The site on this quinol monooxygenase, from an unclassified Rhizobium, posed a problem of mixed chemistry. Leucines and aromatic rings from its helices and strands lay among glutamates and glutamines, so a binder had to cover hydrophobic surface while accommodating the charged and polar groups beside it.

Target sequence: MKRPYKFIVTIELVPGTRDEILARAPDVQARTRAETGCLSYDCFTCTDDPNRLVFVEAWRDETAYAEHLLQEHTQRFLEFYEPFHRSFIFETITADT

Starting design, a 119-residue nanobody: QVQLQESGGGLVQAGGSLRLSCAASGTISKYNSMGWYRQAPGKQREWVAGIFLFGLTLYADFVKGRFTISRDNAKNTVFLQMNSLKPEDTAVYYCNRVEYNDDKPQRPWGKGTQVTVSS

All structures and outcomes described here were computed, and none was measured in an experiment. Residues are numbered sequentially along each chain, not by an antibody scheme.

In the starting model, the binder's CDR1 met the target around Gln75, Leu78 and Glu82. CDR2 lay across the helical stretch from Glu62 to Leu69 and reached the strands, while CDR3 rested against target Leu70. Each variant was made from the best design so far, called the working design, and compared with it. Substitutions always refer to the binder.

## Variant 1: F52Y

F52Y made the nanobody far less likely to bind, by the model. Binder Phe52, in CDR2, had rested against target Ala66 and Leu69, and with tyrosine there the complex could not be placed reliably. Neither target side chain can form a hydrogen bond, so the added hydroxyl may have been crowded or left without a partner. The starting design remained the working design.

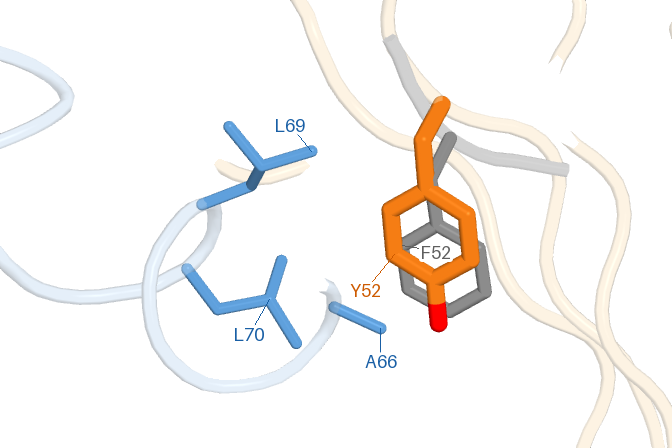
F52Y beside target Ala66, Leu69 and Leu70, with the old side chain in gray, the new one in orange and the target's residues in blue. Throughout, dashed lines are the polar contacts of just the one model drawn; the text goes by what most predictions agree on, which may be fewer bonds.

## Variant 2: F52M and Y100H

The pair F52M and Y100H ranked far lower and was dropped. Methionine replaced the flat ring against target Ala66 and Leu69 with a flexible chain, and histidine put a smaller, more polar ring where CDR3 Tyr100 had met target Leu70. Either could have loosened the nonpolar contact, but no dependable pose emerged and their effects could not be separated.

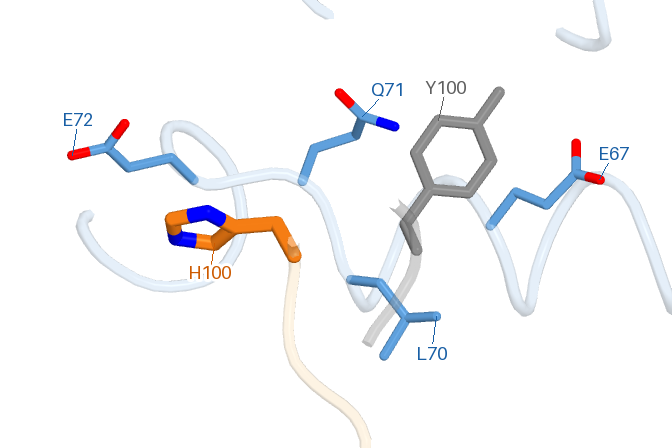
Y100H near target Glu67, Leu70, Gln71 and Glu72, with the variant laid onto the earlier design's pose.

## Variant 3: Y31F

With Y31F, predicted binding was weaker. Binder Tyr31, in CDR1, had lain against target Leu78 and Glu82, with a hydrogen bond to Glu82 and a backbone hydrogen bond to Gln75. Phe31 held no consistent contact, and the pose shifted.

In CDR2, Phe52 lost target Ala66, Leu53 traded Leu69 for Glu79, and Phe54 left Val9 while gaining Tyr81 and Glu82. The hydroxyl had probably helped hold this version of the binder in position, and Tyr31 was retained.

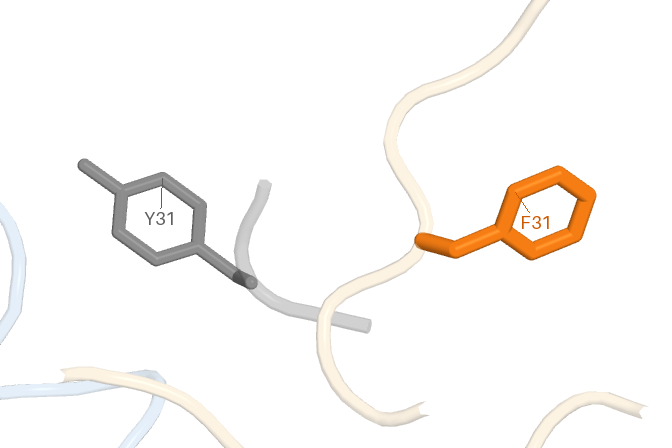
Y31F, with the old binder laid onto the new pose and no target residue close enough to draw.

## Variant 4: Y31D

Y31D came out far behind in the prediction. The model found no convincing arrangement to replace the one in which binder Tyr31 touched target Gln75, Leu78 and Glu82. Aspartate removed the ring and brought a negative charge toward target Glu79 and Glu82, so lost packing and repulsion were both plausible causes. The working design did not change.

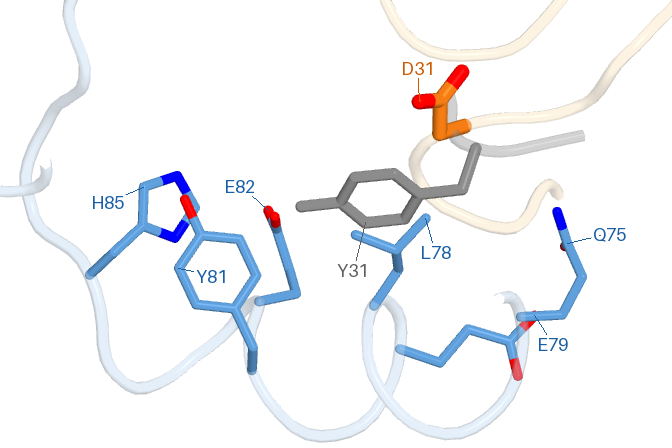
Y31D among target Gln75, Leu78, Glu79, Tyr81, Glu82 and His85, with the variant laid onto the earlier design's pose.

## Variant 5: L56E

Predicted binding was far weaker with L56E, which was discarded. Binder Leu56, in CDR2, had leaned on target Glu62 and Ala66, whereas the glutamate variant had no trustworthy pose. A carboxylate there would have faced another acid and a methyl group, neither a good partner for it.

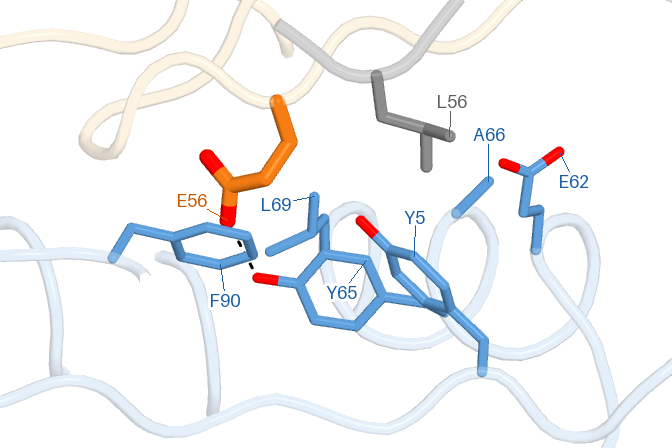
L56E near target Glu62, Tyr65, Ala66, Leu69 and Phe90.

## Variant 6: F54I

The F54I variant ranked far lower and was not kept. Binder Phe54, in CDR2, had sat in a hydrophobic pocket formed by target Val9, Tyr65, Phe88 and Phe90. With isoleucine, the binder's placement became uncertain. Hydrophobicity alone was evidently not enough, and the shorter, branched side chain probably could not match a ring's reach among the target's aromatics.

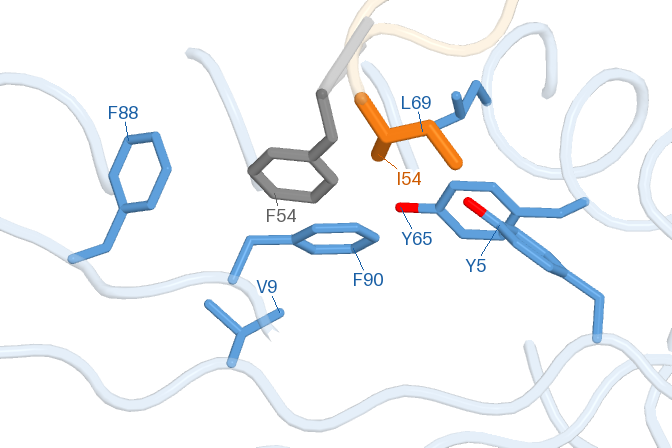
F54I beside target Val9, Tyr65, Phe88 and Phe90, with the variant laid onto the earlier design's pose.

## Variant 7: L56K

L56K left the design far less likely to bind, by the model. Lysine might in principle have paired with target Glu62, but the contacts of binder Leu56 with Glu62 and Ala66 gave way to an unresolved pose. Since both charges had fared badly, the position seemed to need leucine's nonpolar bulk, despite the neighbouring acid. Leu56 stayed.

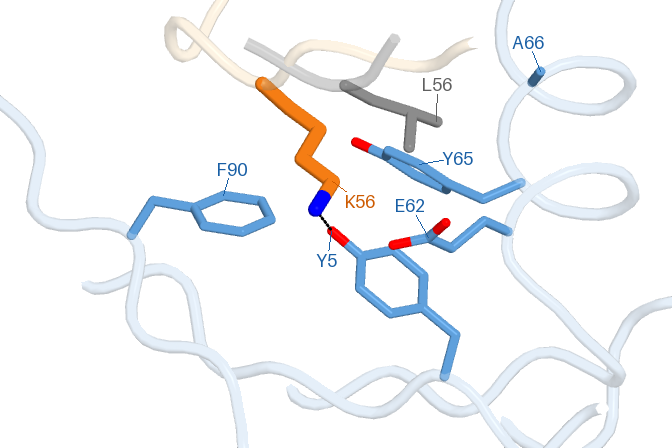
L56K near target Tyr5, Glu62, Tyr65, Ala66 and Phe90.

## Variant 8: F54Y

F54Y came out ahead in the prediction and became the working design. Binder Tyr54 kept the same pocket partners, target Val9, Tyr65, Phe88 and Phe90, while binder Leu56 lost its contact with Ala66. No new hydrogen bond appeared, so the contacts did not explain the gain. Set beside the isoleucine result, it suggested that the pocket favored an aromatic ring and had room for a hydroxyl.

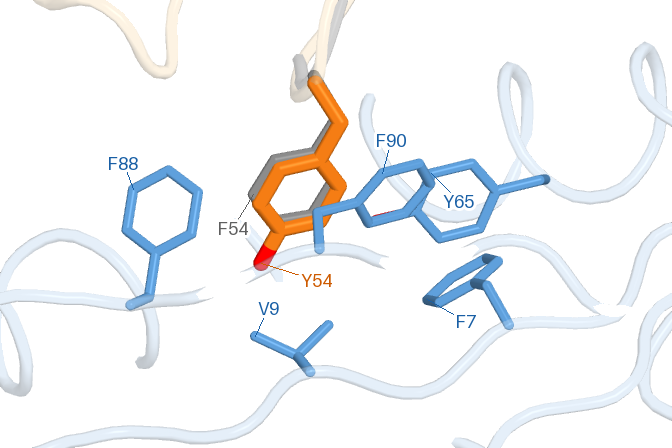
F54Y with target Phe7, Val9, Tyr65, Phe88 and Phe90.

## Variant 9: Y100K

Predicted binding was stronger with Y100K, which was carried forward alongside F54Y. In the working design, binder Tyr100 had touched target Glu67 and Leu70, and Lys100 kept only Leu70. Lysine's methylene chain can lie against a leucine, and its charge may have suited the acidic surroundings, although no salt bridge was seen. A ring was not required here, so the earlier result with Y100H may have owed much to the accompanying F52M.

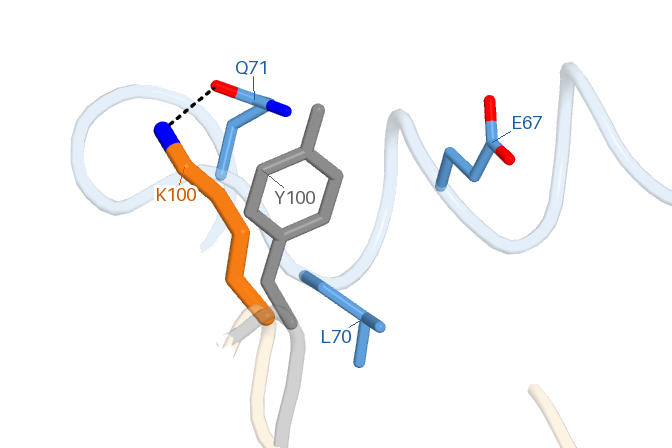
Y100K beside target Glu67, Leu70 and Gln71.

## Variant 10: Y31M and F52I

Together, Y31M and F52I ranked far lower, and neither was adopted. They removed the binder's ring against target Leu78 and Glu82, along with its hydrogen bond to Glu82, and also the ring against target Ala66 and Leu69. The model could not settle on a complex. Aliphatic side chains may have filled these surfaces poorly, but the loss could not be assigned to either substitution.

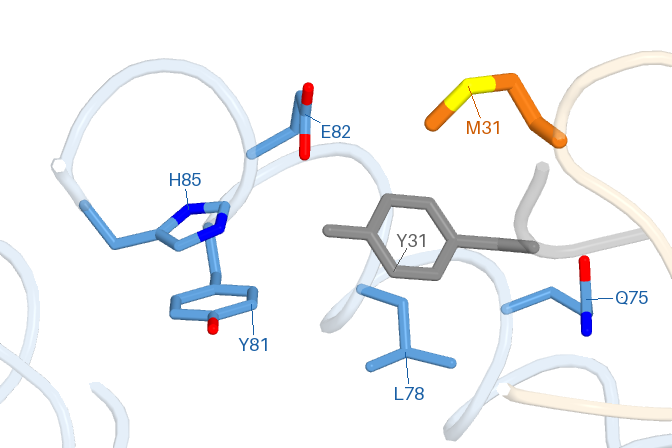
Y31M near target Gln75, Leu78, Tyr81, Glu82 and His85, with the variant laid onto the earlier design's pose.

## Variant 11: L58F

L58F fell far behind in the prediction. Binder Leu58, in CDR2, had touched only target Glu62 in the working design, and phenylalanine extended this to Thr63 and Ala66. Binder Tyr31 also gained target His85, and Phe52 gained Leu70.

However, the salt bridge from binder Lys30 to target Glu82 disappeared, as did the Tyr31 backbone bond to Gln75 and the Leu53 contact with Leu78. The larger ring may have levered the binder away from its hold on the other side of the site. Leucine was retained.

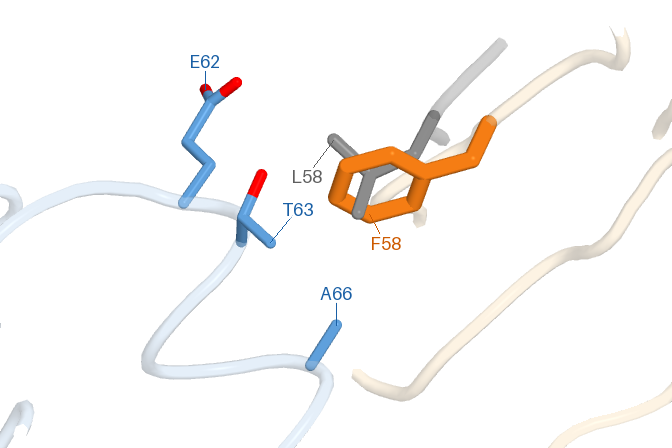
L58F against target Glu62, Thr63 and Ala66.

## Variant 12: L53V

The model rated L53V far less likely to bind, and it was set aside. Binder Leu53, in CDR2, had spanned target Leu69 and Leu78, while the shorter valine reached only Leu69. Binder Tyr31 and Asn32 lost their hydrogen bonds to target Gln75, and Tyr54 lost Tyr65, although Leu56 regained Ala66. Leucine's length or shape probably helped seat both loops.

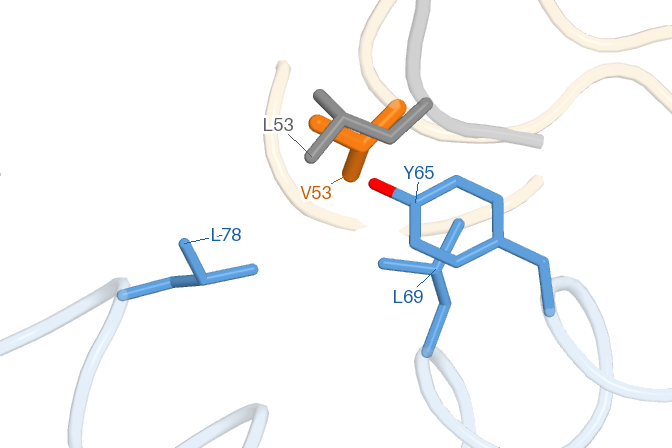
L53V near target Tyr65, Leu69 and Leu78.

## Variant 13: Y31F and N32K

Y31F with N32K ranked higher, and both entered the working design. Binder Phe31 gave up tyrosine's hydrogen bonds but lay against a broader patch of the target: Leu78, Tyr81, Glu82, His85 and Phe88. Binder Lys32 kept the hydrogen bond that Asn32 had made to target Gln75 and added a salt bridge to Glu79.

Binder Lys30 traded its salt bridge with target Glu82 for contact with Phe88, and Ser29 formed a hydrogen bond to Glu82. Binder Tyr54 gained target Phe7, while Leu53 lost Leu78.

Y31F alone had ranked lower, so Lys32 may have supplied a polar anchor that let the ring settle without its hydroxyl. That remained an inference, because N32K was never tried alone and the background now included F54Y and Y100K.

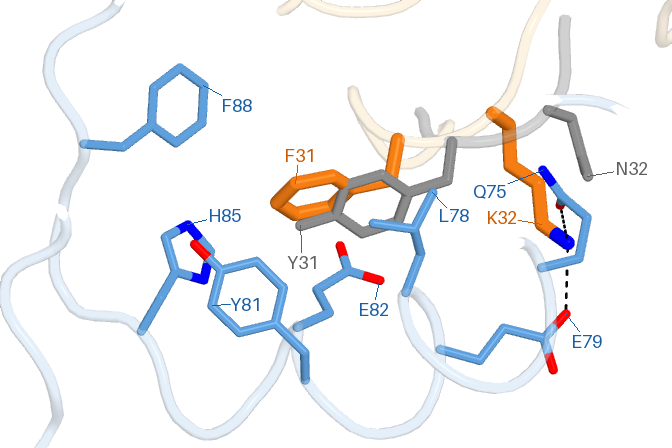
Y31F and N32K with target Gln75, Leu78, Glu79, Tyr81, Glu82, His85 and Phe88.

## Variant 14: L58N

With L58N, predicted binding was far weaker. Binder Leu58 had by then only grazed target Glu62, Thr63 and Ala66, and Asn58 made no lasting contact. Binder Phe52 gained target Leu70, and Leu56 gained Tyr65 and Ala66, so the contacts did not account for such a drop. With phenylalanine also disfavored, leucine's size and nonpolar character may have supported the shape of CDR2. It was kept.

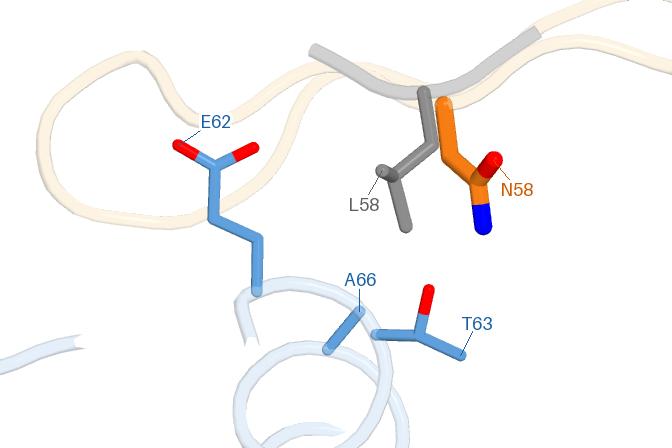
L58N near target Glu62, Thr63 and Ala66.

## Variant 15: N101K

N101K ranked about level with the working design and was not taken up. Neither asparagine nor lysine at this CDR3 position held a contact with the target. Extra positive charge seemed to offer little when it had no partner within reach.

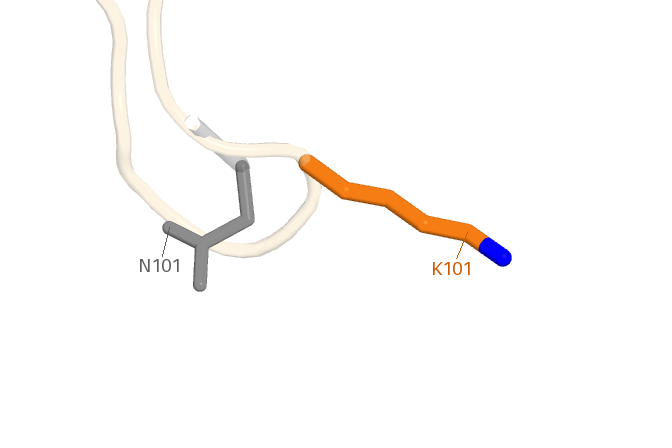
N101K, with no target residue close enough to draw.

## Variant 16: F31H

F31H came out behind in the prediction. Binder Phe31 had covered target Leu78, Tyr81, Glu82, His85 and Phe88, whereas His31 engaged nothing consistently. Binder Ser29 lost its bond to Glu82, Lys30 lost Phe88 and Tyr54 lost Phe7, though Leu53 recovered target Leu78. The smaller, more polar ring probably suited this largely hydrophobic patch less well, and Phe31 remained.

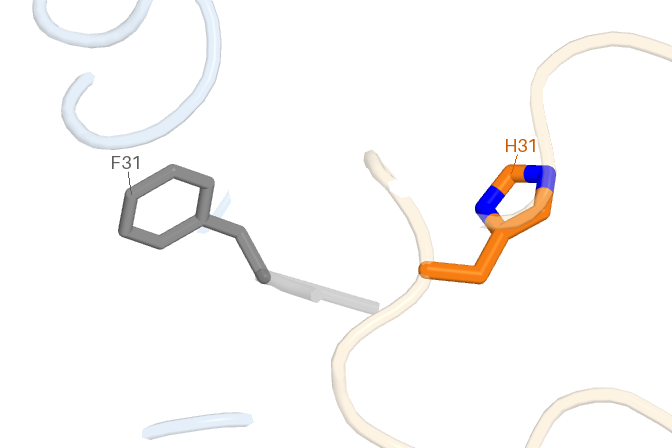
F31H, with the old binder laid onto the new pose and no target residue close enough to draw.

## The final design

The best design overall was variant 13, carrying Y31F, N32K, F54Y and Y100K. It ranked far higher than the starting design, and its interface was predicted with confidence.

Final sequence: QVQLQESGGGLVQAGGSLRLSCAASGTISKFKSMGWYRQAPGKQREWVAGIFLYGLTLYADFVKGRFTISRDNAKNTVFLQMNSLKPEDTAVYYCNRVEKNDDKPQRPWGKGTQVTVSS

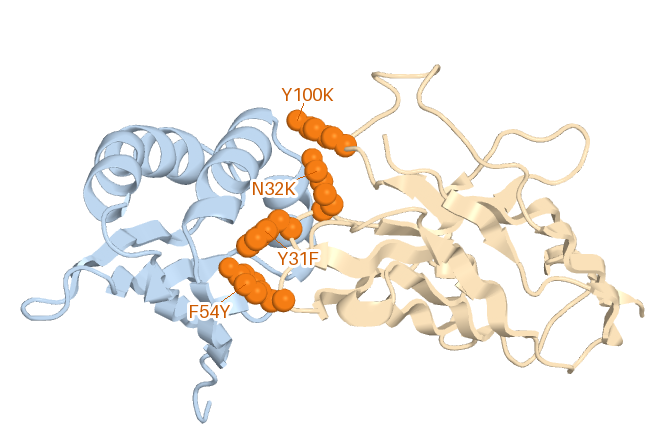
The whole final complex, with the target in pale blue, the binder in pale orange and the side chains that differ from the start as orange spheres.

## What this target wants

The predictions favored aromatic rings at three binder positions. Tyrosine did best at 54, in the pocket of target Phe7, Val9, Tyr65, Phe88 and Phe90. Phenylalanine suited 52, against target Ala66 and Leu69. Position 31 favored phenylalanine across target Leu78, Tyr81, His85 and Phe88 in the design containing Lys32, but tyrosine in the starting background.

Polar contacts in the final model came from binder Lys32, to target Gln75 and Glu79, and from binder Ser29, to Glu82. Leucine was preferred at binder positions 53, 56 and 58, even where its direct contact was slight. Binder Val98 covered target Leu70, and lysine was favored at 100, although it held no steady contact in the final model.

The predictions argued against a hydroxyl at 52, isoleucine at 54, aspartate or histidine at 31, either charge at 56, valine at 53, and a larger or polar residue at 58. Lysine was favored only at particular positions, and a nearby target glutamate was not reason enough to give up a hydrophobic side chain.